# A minibinder against a Juglandaceae LEA-2 protein

The starting design is a 77-residue minibinder with three helices, set against a late embryogenesis abundant protein of the LEA-2 subgroup from Juglandaceae. All structures and outcomes here are computed predictions, untested by experiment.

Target sequence: MLVSFMTLCGIISTFAWFTFKSKDPTLSIDALSLPTFDTSNSTLTATYDVCLTFHNPNDVLKLDFEEMEVFVFYKRHYAFAGSTMESFGMDAKETKSLNATLGKIGAHWTWEESVLEEIRGDRKKGTVGFDFLIRETVIFKGPWWLWWKGKETMAHYCSNLEVRFVNATDVGRLIRKRGHSAPKCHEVCMSCRDQIL

Starting design: DSELAKEIYEGLRKQYEKQKKKAGDDPEKLKKLDMIARAMATLAIPGPLARKLSRMLKSGFFLFFLFFYFFFFFFLN

Predicted complex (target, then binder):
Amino acid sequence: MLVSFMTLCGIISTFAWFTFKSKDPTLSIDALSLPTFDTSNSTLTATYDVCLTFHNPNDVLKLDFEEMEVFVFYKRHYAFAGSTMESFGMDAKETKSLNATLGKIGAHWTWEESVLEEIRGDRKKGTVGFDFLIRETVIFKGPWWLWWKGKETMAHYCSNLEVRFVNATDVGRLIRKRGHSAPKCHEVCMSCRDQIL
Amino acid sequence: DSELAKEIYEGLRKQYEKQKKKAGDDPEKLKKLDMIARAMATLAIPGPLARKLSRMLKSGFFLFFLFFYFFFFFFLN
């Protein structure tokens, strides 16, 4: 009786501990380039090559990433492109980098002239800022001695990625300051609490 | 960053509604609307505490505990 009760309490406590102590993956954008960025007409034609870096901060939990999608924004209000990314897995404490390409292919998406003039003004100044929103479904997997799984969908937002255009061509590259590591993205939600468990 | 997410969501909602009125049958405009809708759904994802609580309930953890207690109690009596 007592031994069975203590064993059950131990199992439940272990599962609750892993549920509330599991750490979300961290995300940063290491590289961004725009091989094509043309605002000459009443349309925006752009391609975004982004390198996303994920880190699993868990000591013992493995992660699987599924149903991933990446969105690029201008001025927090205009979603310019989105693309899916393939599934992958991460071991405990692993860091992994993935590339994604976003853009309109052959599309003539019209934008308000005020938006295009704002982008053209930023381009004329030499730098254009972009934001990224990444959605991922993450499966937390326990080790062999813990038969536990958790599945969560979460979103990360990467603010103010400034792109410098090197010459008169439509090629842009992310600005990096000397000695700075890649900026970390942060988790977003409309009903977030700042409470950390 | 709940204020940031709400700001982005409202901008996307205005963009979506404006583009929906213009869309018609154009497949590329429908693709744009779908992309905007997916971005809006991404911002509606619940926060970390709600996710962890929901995960705990969905994992069967609570039901396993109740089943185990009921099983022992039933067989002892």

Helix 1 lies along the target's F73, R76 and M190, and helix 2 crosses its strands near E69 and F71. Helix 3 meets the target's acidic D24, E152 and E187, then ends in a phenylalanine-rich tail. Each variant is made from the running best, initially this design, and compared with it.

## The strand face and the loop after the target's helix

The first variant combines K29L, I45S and M56Q. Binder K29 has no steady contact, I45 rests on target R135, T153 and M154, and M56 on target T19 and F20. Predicted binding is essentially unchanged, so the starting design stays. In a shifted pose, Q56 hydrogen-bonds to the target backbone at W17 and S22, and L29 reaches target W109, while S45 loses most of the isoleucine's packing. Gains and losses may cancel.

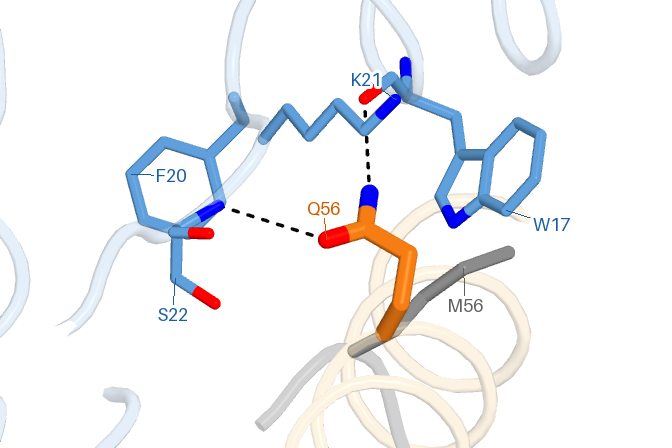
M56Q, with the old binder laid onto the new pose, the old side chain gray, the new one orange, and target W17, F20, K21 and S22 blue. Throughout, dashed lines are the polar contacts of just the one model drawn; the text goes by what most predictions agree on, which may be fewer bonds.

Next, M56Q comes with K32F and K58D. Binder K32 lies against target W109 and W111, while K58 has no lasting partner. Predicted affinity rises, and all three changes are carried forward. The pose shifts, F32 nestles among target F71, A79, A81, I105, G106 and W109, and D58 hydrogen-bonds to target W148. Q56 again bonds to the target backbone. An aromatic ring plausibly suits this nonpolar patch better than lysine, though its contribution is not isolated.

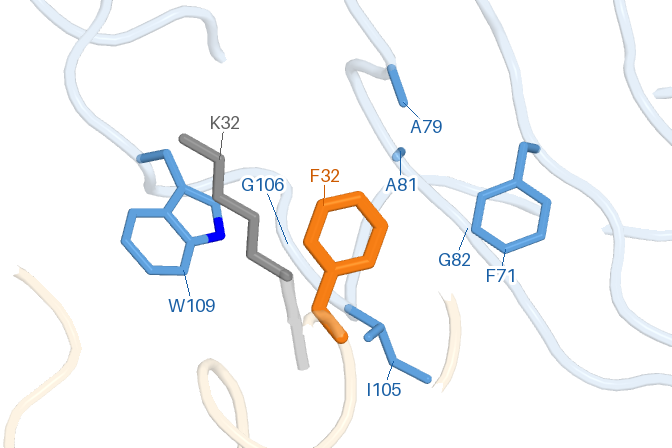
K32F among target F71, A79, A81, I105 and W109, with the old binder laid onto the new pose.

## The target's helix

L49F, L63H and F71W all alter helix 3. Binder L49 touches target I196, L63 touches target A16, W17, F20 and L146, and the binder's F71 touches target F5 and C9. Predicted binding stays about level, and the changes are dropped. F49 only grazes the target, H63 moves to target S13, and W71 to target V3 and T7. This helix seems to tolerate different packing arrangements.

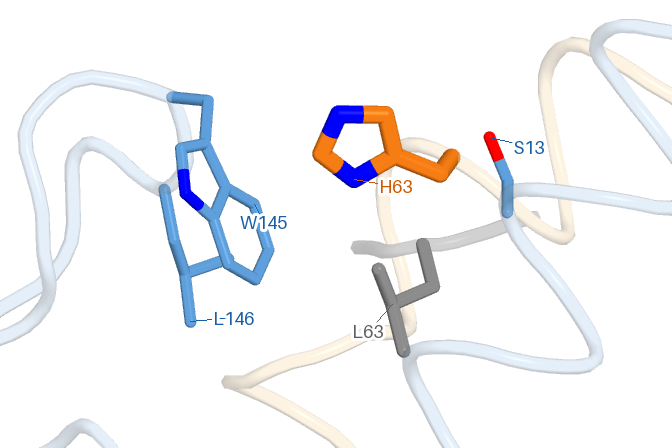
L63H near target S13, W145 and L146, with the old binder overlaid on the new pose.

## Around the target's F73 and I105

Another variant brings together L12R, K31Q and A44L. Binder L12 sits on target F73 and K31 on target I105, while A44 brushes target M190. Predicted affinity falls sharply, and the variant is discarded. The pose shifts, with R12 bonding to the target backbone at R76 and H77 and L44 pressing on target M190. A charge beside an aromatic patch, or extra bulk at either position, may cost more than the new contacts return.

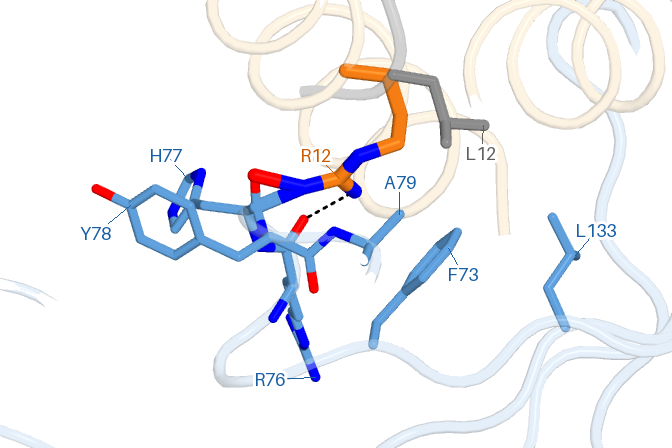
L12R beside target F73, R76, H77 and Y78.

K31S and L66A shorten the lysine on target I105 and a leucine that skims target W145. The pair is computed to be roughly neutral and is not kept. Neither new residue holds a contact, suggesting that the old ones contribute little.

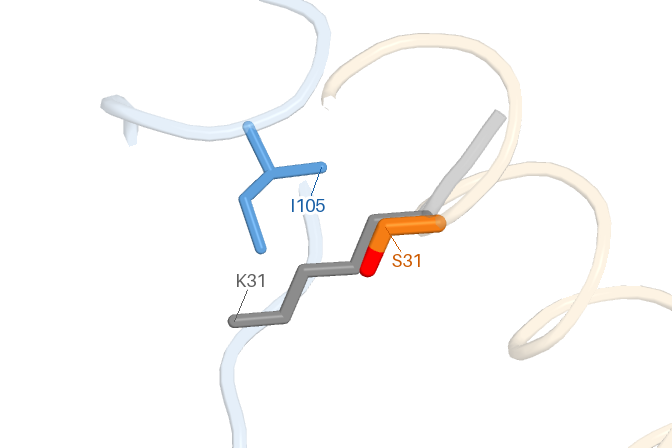
K31S near target I105.

L12A, Q19V and K31E replace residues lying on target F73, W109 and I105, respectively. Predicted binding is about unchanged, and the running best stands. The pose shifts, V19 and E31 keep their partners, and A12 hardly reaches target F73. Since a small residue is tolerated at 12, the earlier loss more likely reflects the added arginine or L44 than the missing leucine.

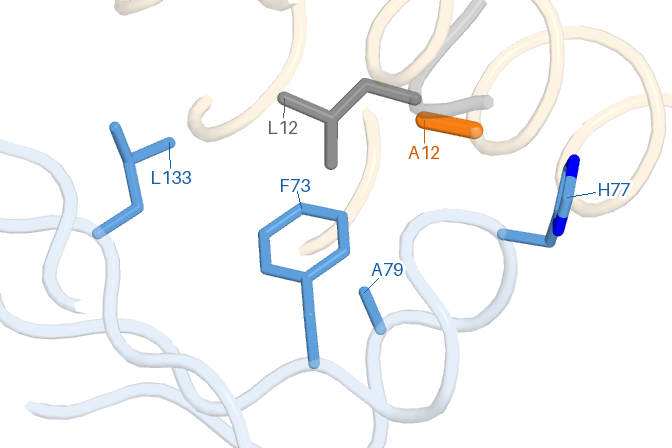
L12A near target F73, H77 and A79.

E28W and F75V change a glutamate in faint contact with target I105 and a ring resting on target F5. Predicted affinity holds about steady, so neither is retained. W28 lies against target K104 and I105, while V75 loses touch. These peripheral contacts may matter little, or offset each other.

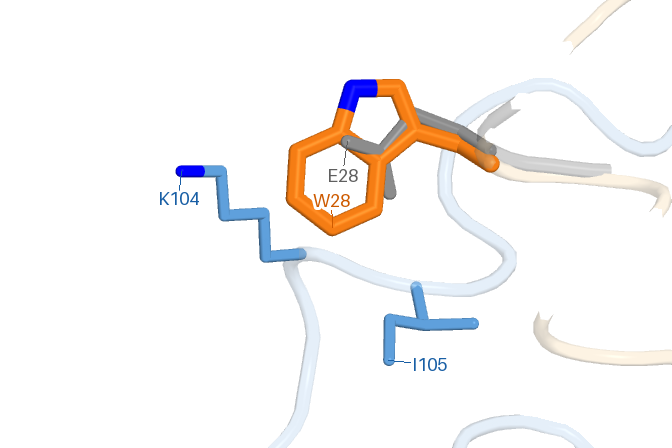
E28W beside target K104 and I105.

## Helix 2 on the strand face

F32K and Q56M restore two starting residues, accompanied by F75P. Binder F32 occupies the patch around target F71, Q56 bonds to target W17 and S22, and F75 touches target F5. This variant is predicted to bind more weakly and is set aside. The pose shifts, K32 returns to target W109 and W111, M56 trades hydrogen bonds for packing against target F20, and P75 has no partner. This fits a role for F32, perhaps with Q56, although proline could also disturb the helix.

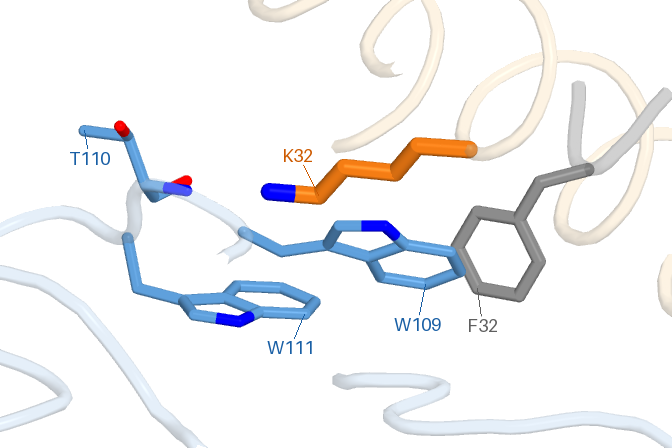
F32K by target W109, T110 and W111, with the old binder laid onto the new pose.

L4N and M35S make two hydrophobic positions polar. Binder L4 contacts target R76, Y157 and V188, while M35 spans target E69, F71, G82 to T84 and I105. The pair is computed to be unfavorable and is dropped. In a shifted pose, N4 hydrogen-bonds to target R76 but loses its other partners, and S35 scarcely reaches target F71. Lost nonpolar packing at either site is the likely cause.

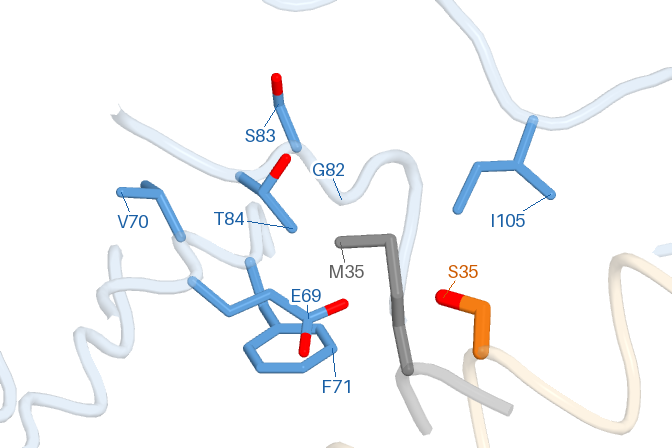
M35S near target E69, F71, G82, S83 and I105.

## The binder's tail

A44G and F75M alter residues that graze target M190 and lean on target F5, respectively. Predicted binding is much the same, leaving the running best in place. G44 stays in marginal contact, and M75 meets target L2. Position 75 apparently does not need a ring.

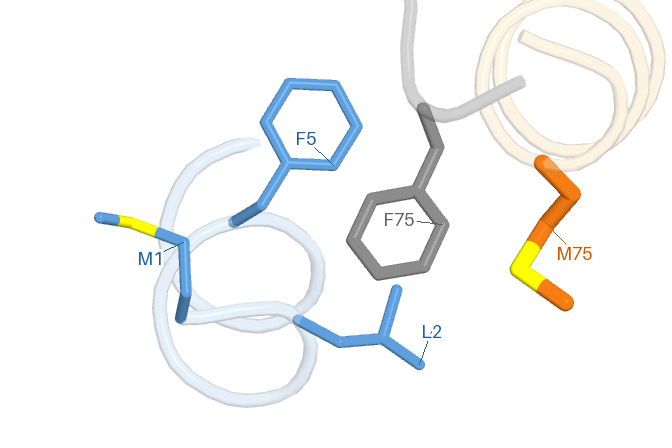
F75M near target M1, L2 and F5.

F62M and F65S remove two phenylalanines. Binder F62 lies across target L146, W147 and W148, whereas F65 has no steady partner. Predicted binding is improved, and this becomes the running best. M62 keeps only target W148, S65 remains free, and binder F64 picks up target C9. The contacts do not readily explain the gain.

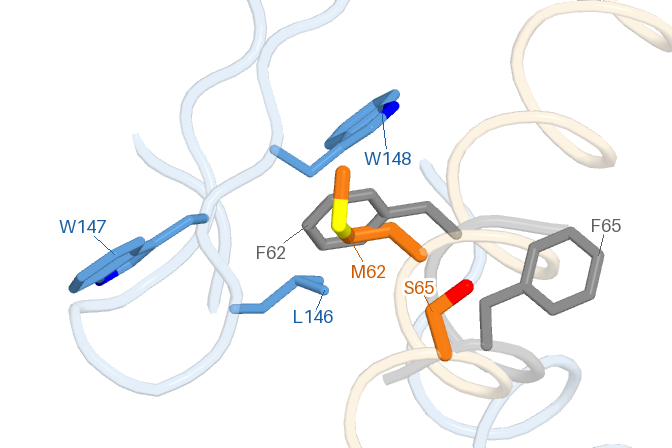
F62M and F65S, shown with target L146, W147 and W148.

## Helix 1 and the loop before helix 3

I8N, K31R and I45V come next. Binder I8 sits against target F73 and Y157, K31 against target I105, and I45 against target T153. Together they are expected to hurt binding and are not kept. N8 bonds to the backbone of target R76 but loses target Y157, R31 makes only faint contact, and V45 moves to target M154. Given the tolerance at 31, a polar residue at 8 facing aromatic rings is a plausible cause.

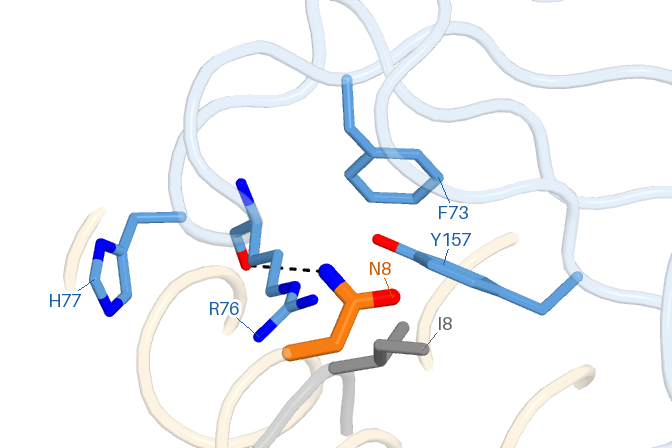
I8N among target F73, R76, H77 and Y157.

K29L and I45S return, now with S54R. Binder K29 rests on target W109 and I45 on target T153, while S54 has no stable contact. The variant is predicted to bind more tightly and becomes the running best. L29 keeps target W109, S45 makes a backbone hydrogen bond with target S191, and R54 finds no partner. Serine may let the loop settle differently. However, K29L and I45S brought no gain in the first variant, so any benefit probably depends on the intervening changes or on R54.

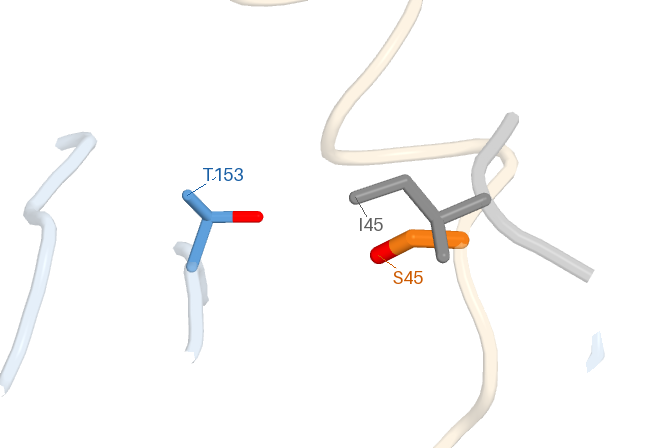
I45S near target T153.

## Helix 3 and the acidic patch

R51T is paired with F64N. Binder R51 forms salt bridges with target D24, E152 and E187, and F64 touches target S13. Predicted affinity falls, and the pair is discarded. T51 holds no contact, while N64 hydrogen-bonds to target S13 and leans on target W17. Binder K52 takes over bridges to target D24 and E152, but apparently cannot replace the arginine.

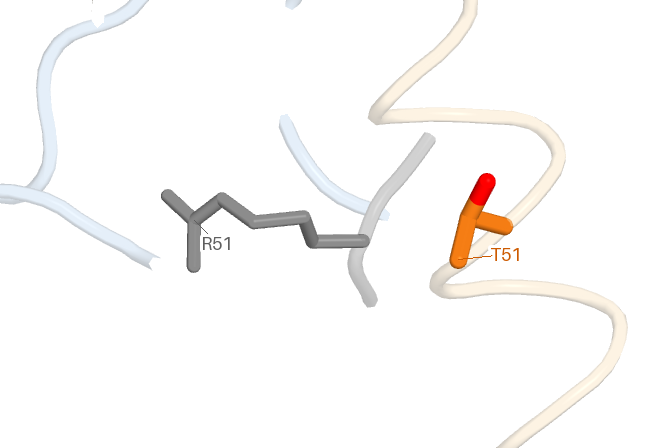
R51T, with the old binder laid onto the new pose and no target residue close enough to draw.

P48F, Q56L and F75L are tested together. Binder P48 sits against target E187 and C192, Q56 bonds to the target backbone at W17 and F20, and F75 touches target L2. Predicted binding is reduced, so the running best remains. F48 only skims target D194, and neither leucine holds a contact. Losing the compact proline or the glutamine's hydrogen bonds seems likelier to matter than the change at 75.

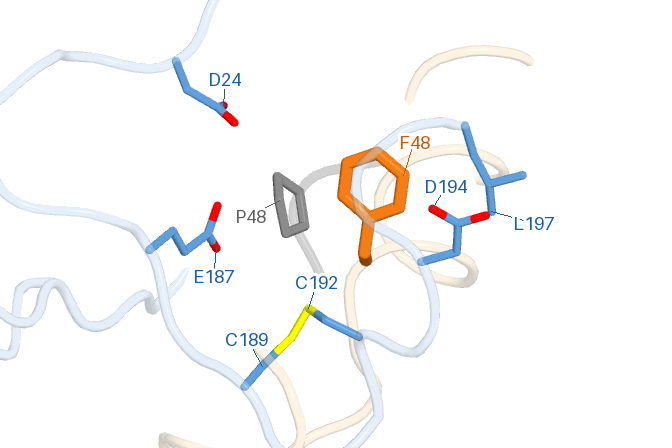
P48F near target E187, C189, C192 and D194.

E7P, R55S and L66R span two helices. Binder E7 pairs with target R76 and H77, R55 bridges target D24 and E152 while lying against target F140 and W148, and L66 touches target W147. The combination is computed to be unfavorable and is dropped. P7 and S55 retain only glancing contacts, and R66 has none. Lost salt bridges probably contribute, and proline may also distort helix 1.

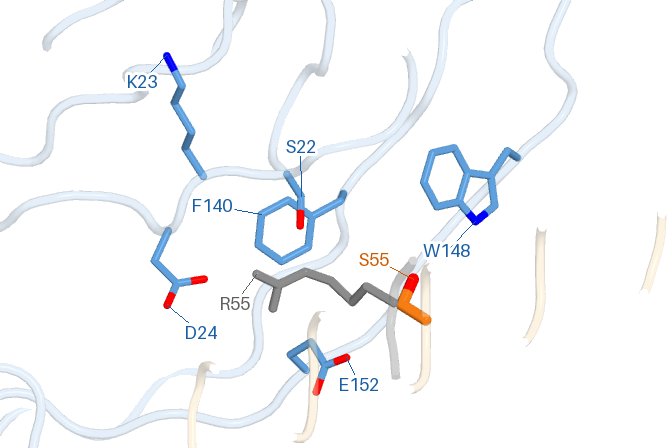
R55S near target S22, D24, F140, W148 and E152.

## The whole interface

The overall best design carries K29L, K32F, I45S, S54R, M56Q, K58D, F62M and F65S. It is predicted to bind far more tightly than the start, with a confidently modelled interface.

Final design: DSELAKEIYEGLRKQYEKQKKKAGDDPELLKFLDMIARAMATLASPGPLARKLRRQLDSGFMLFSLFFYFFFFFFLN

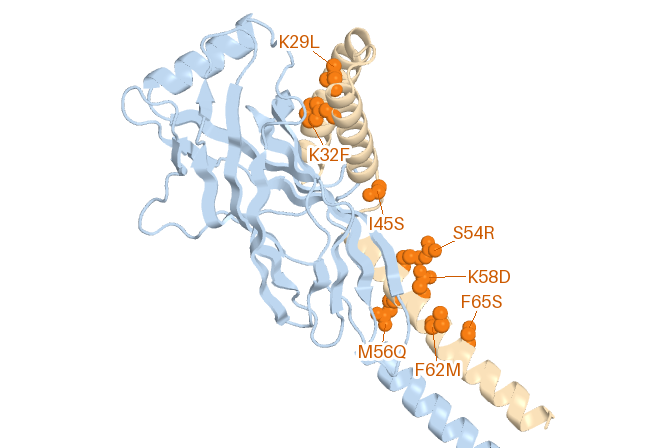
The final complex, with the target pale blue, the binder pale orange, and side chains that differ from the start as orange spheres.

The predictions favor nonpolar cover for the target's strands: an aromatic ring at binder position 32 and methionine at 35 around target F71 and I105, with aliphatic residues at 4 and 8 near target Y157. They also favor complementary charges, with arginines at 51 and 55 facing the acidic patch and glutamate at 7 facing target R76. Glutamine at 56 and serine at 45 fit where the binder hydrogen-bonds to the target near W17 and S191. Because the changes came in groups, these assignments remain inferences.

Binder positions 31 and 75 appear permissive, and the tail does not need phenylalanine at 62 or 65. The predictions argue against small polar residues at 4, 8 and 35, shortening either arginine, and proline at 7. They also suggest avoiding arginine at 12 and added bulk at 44 or 48.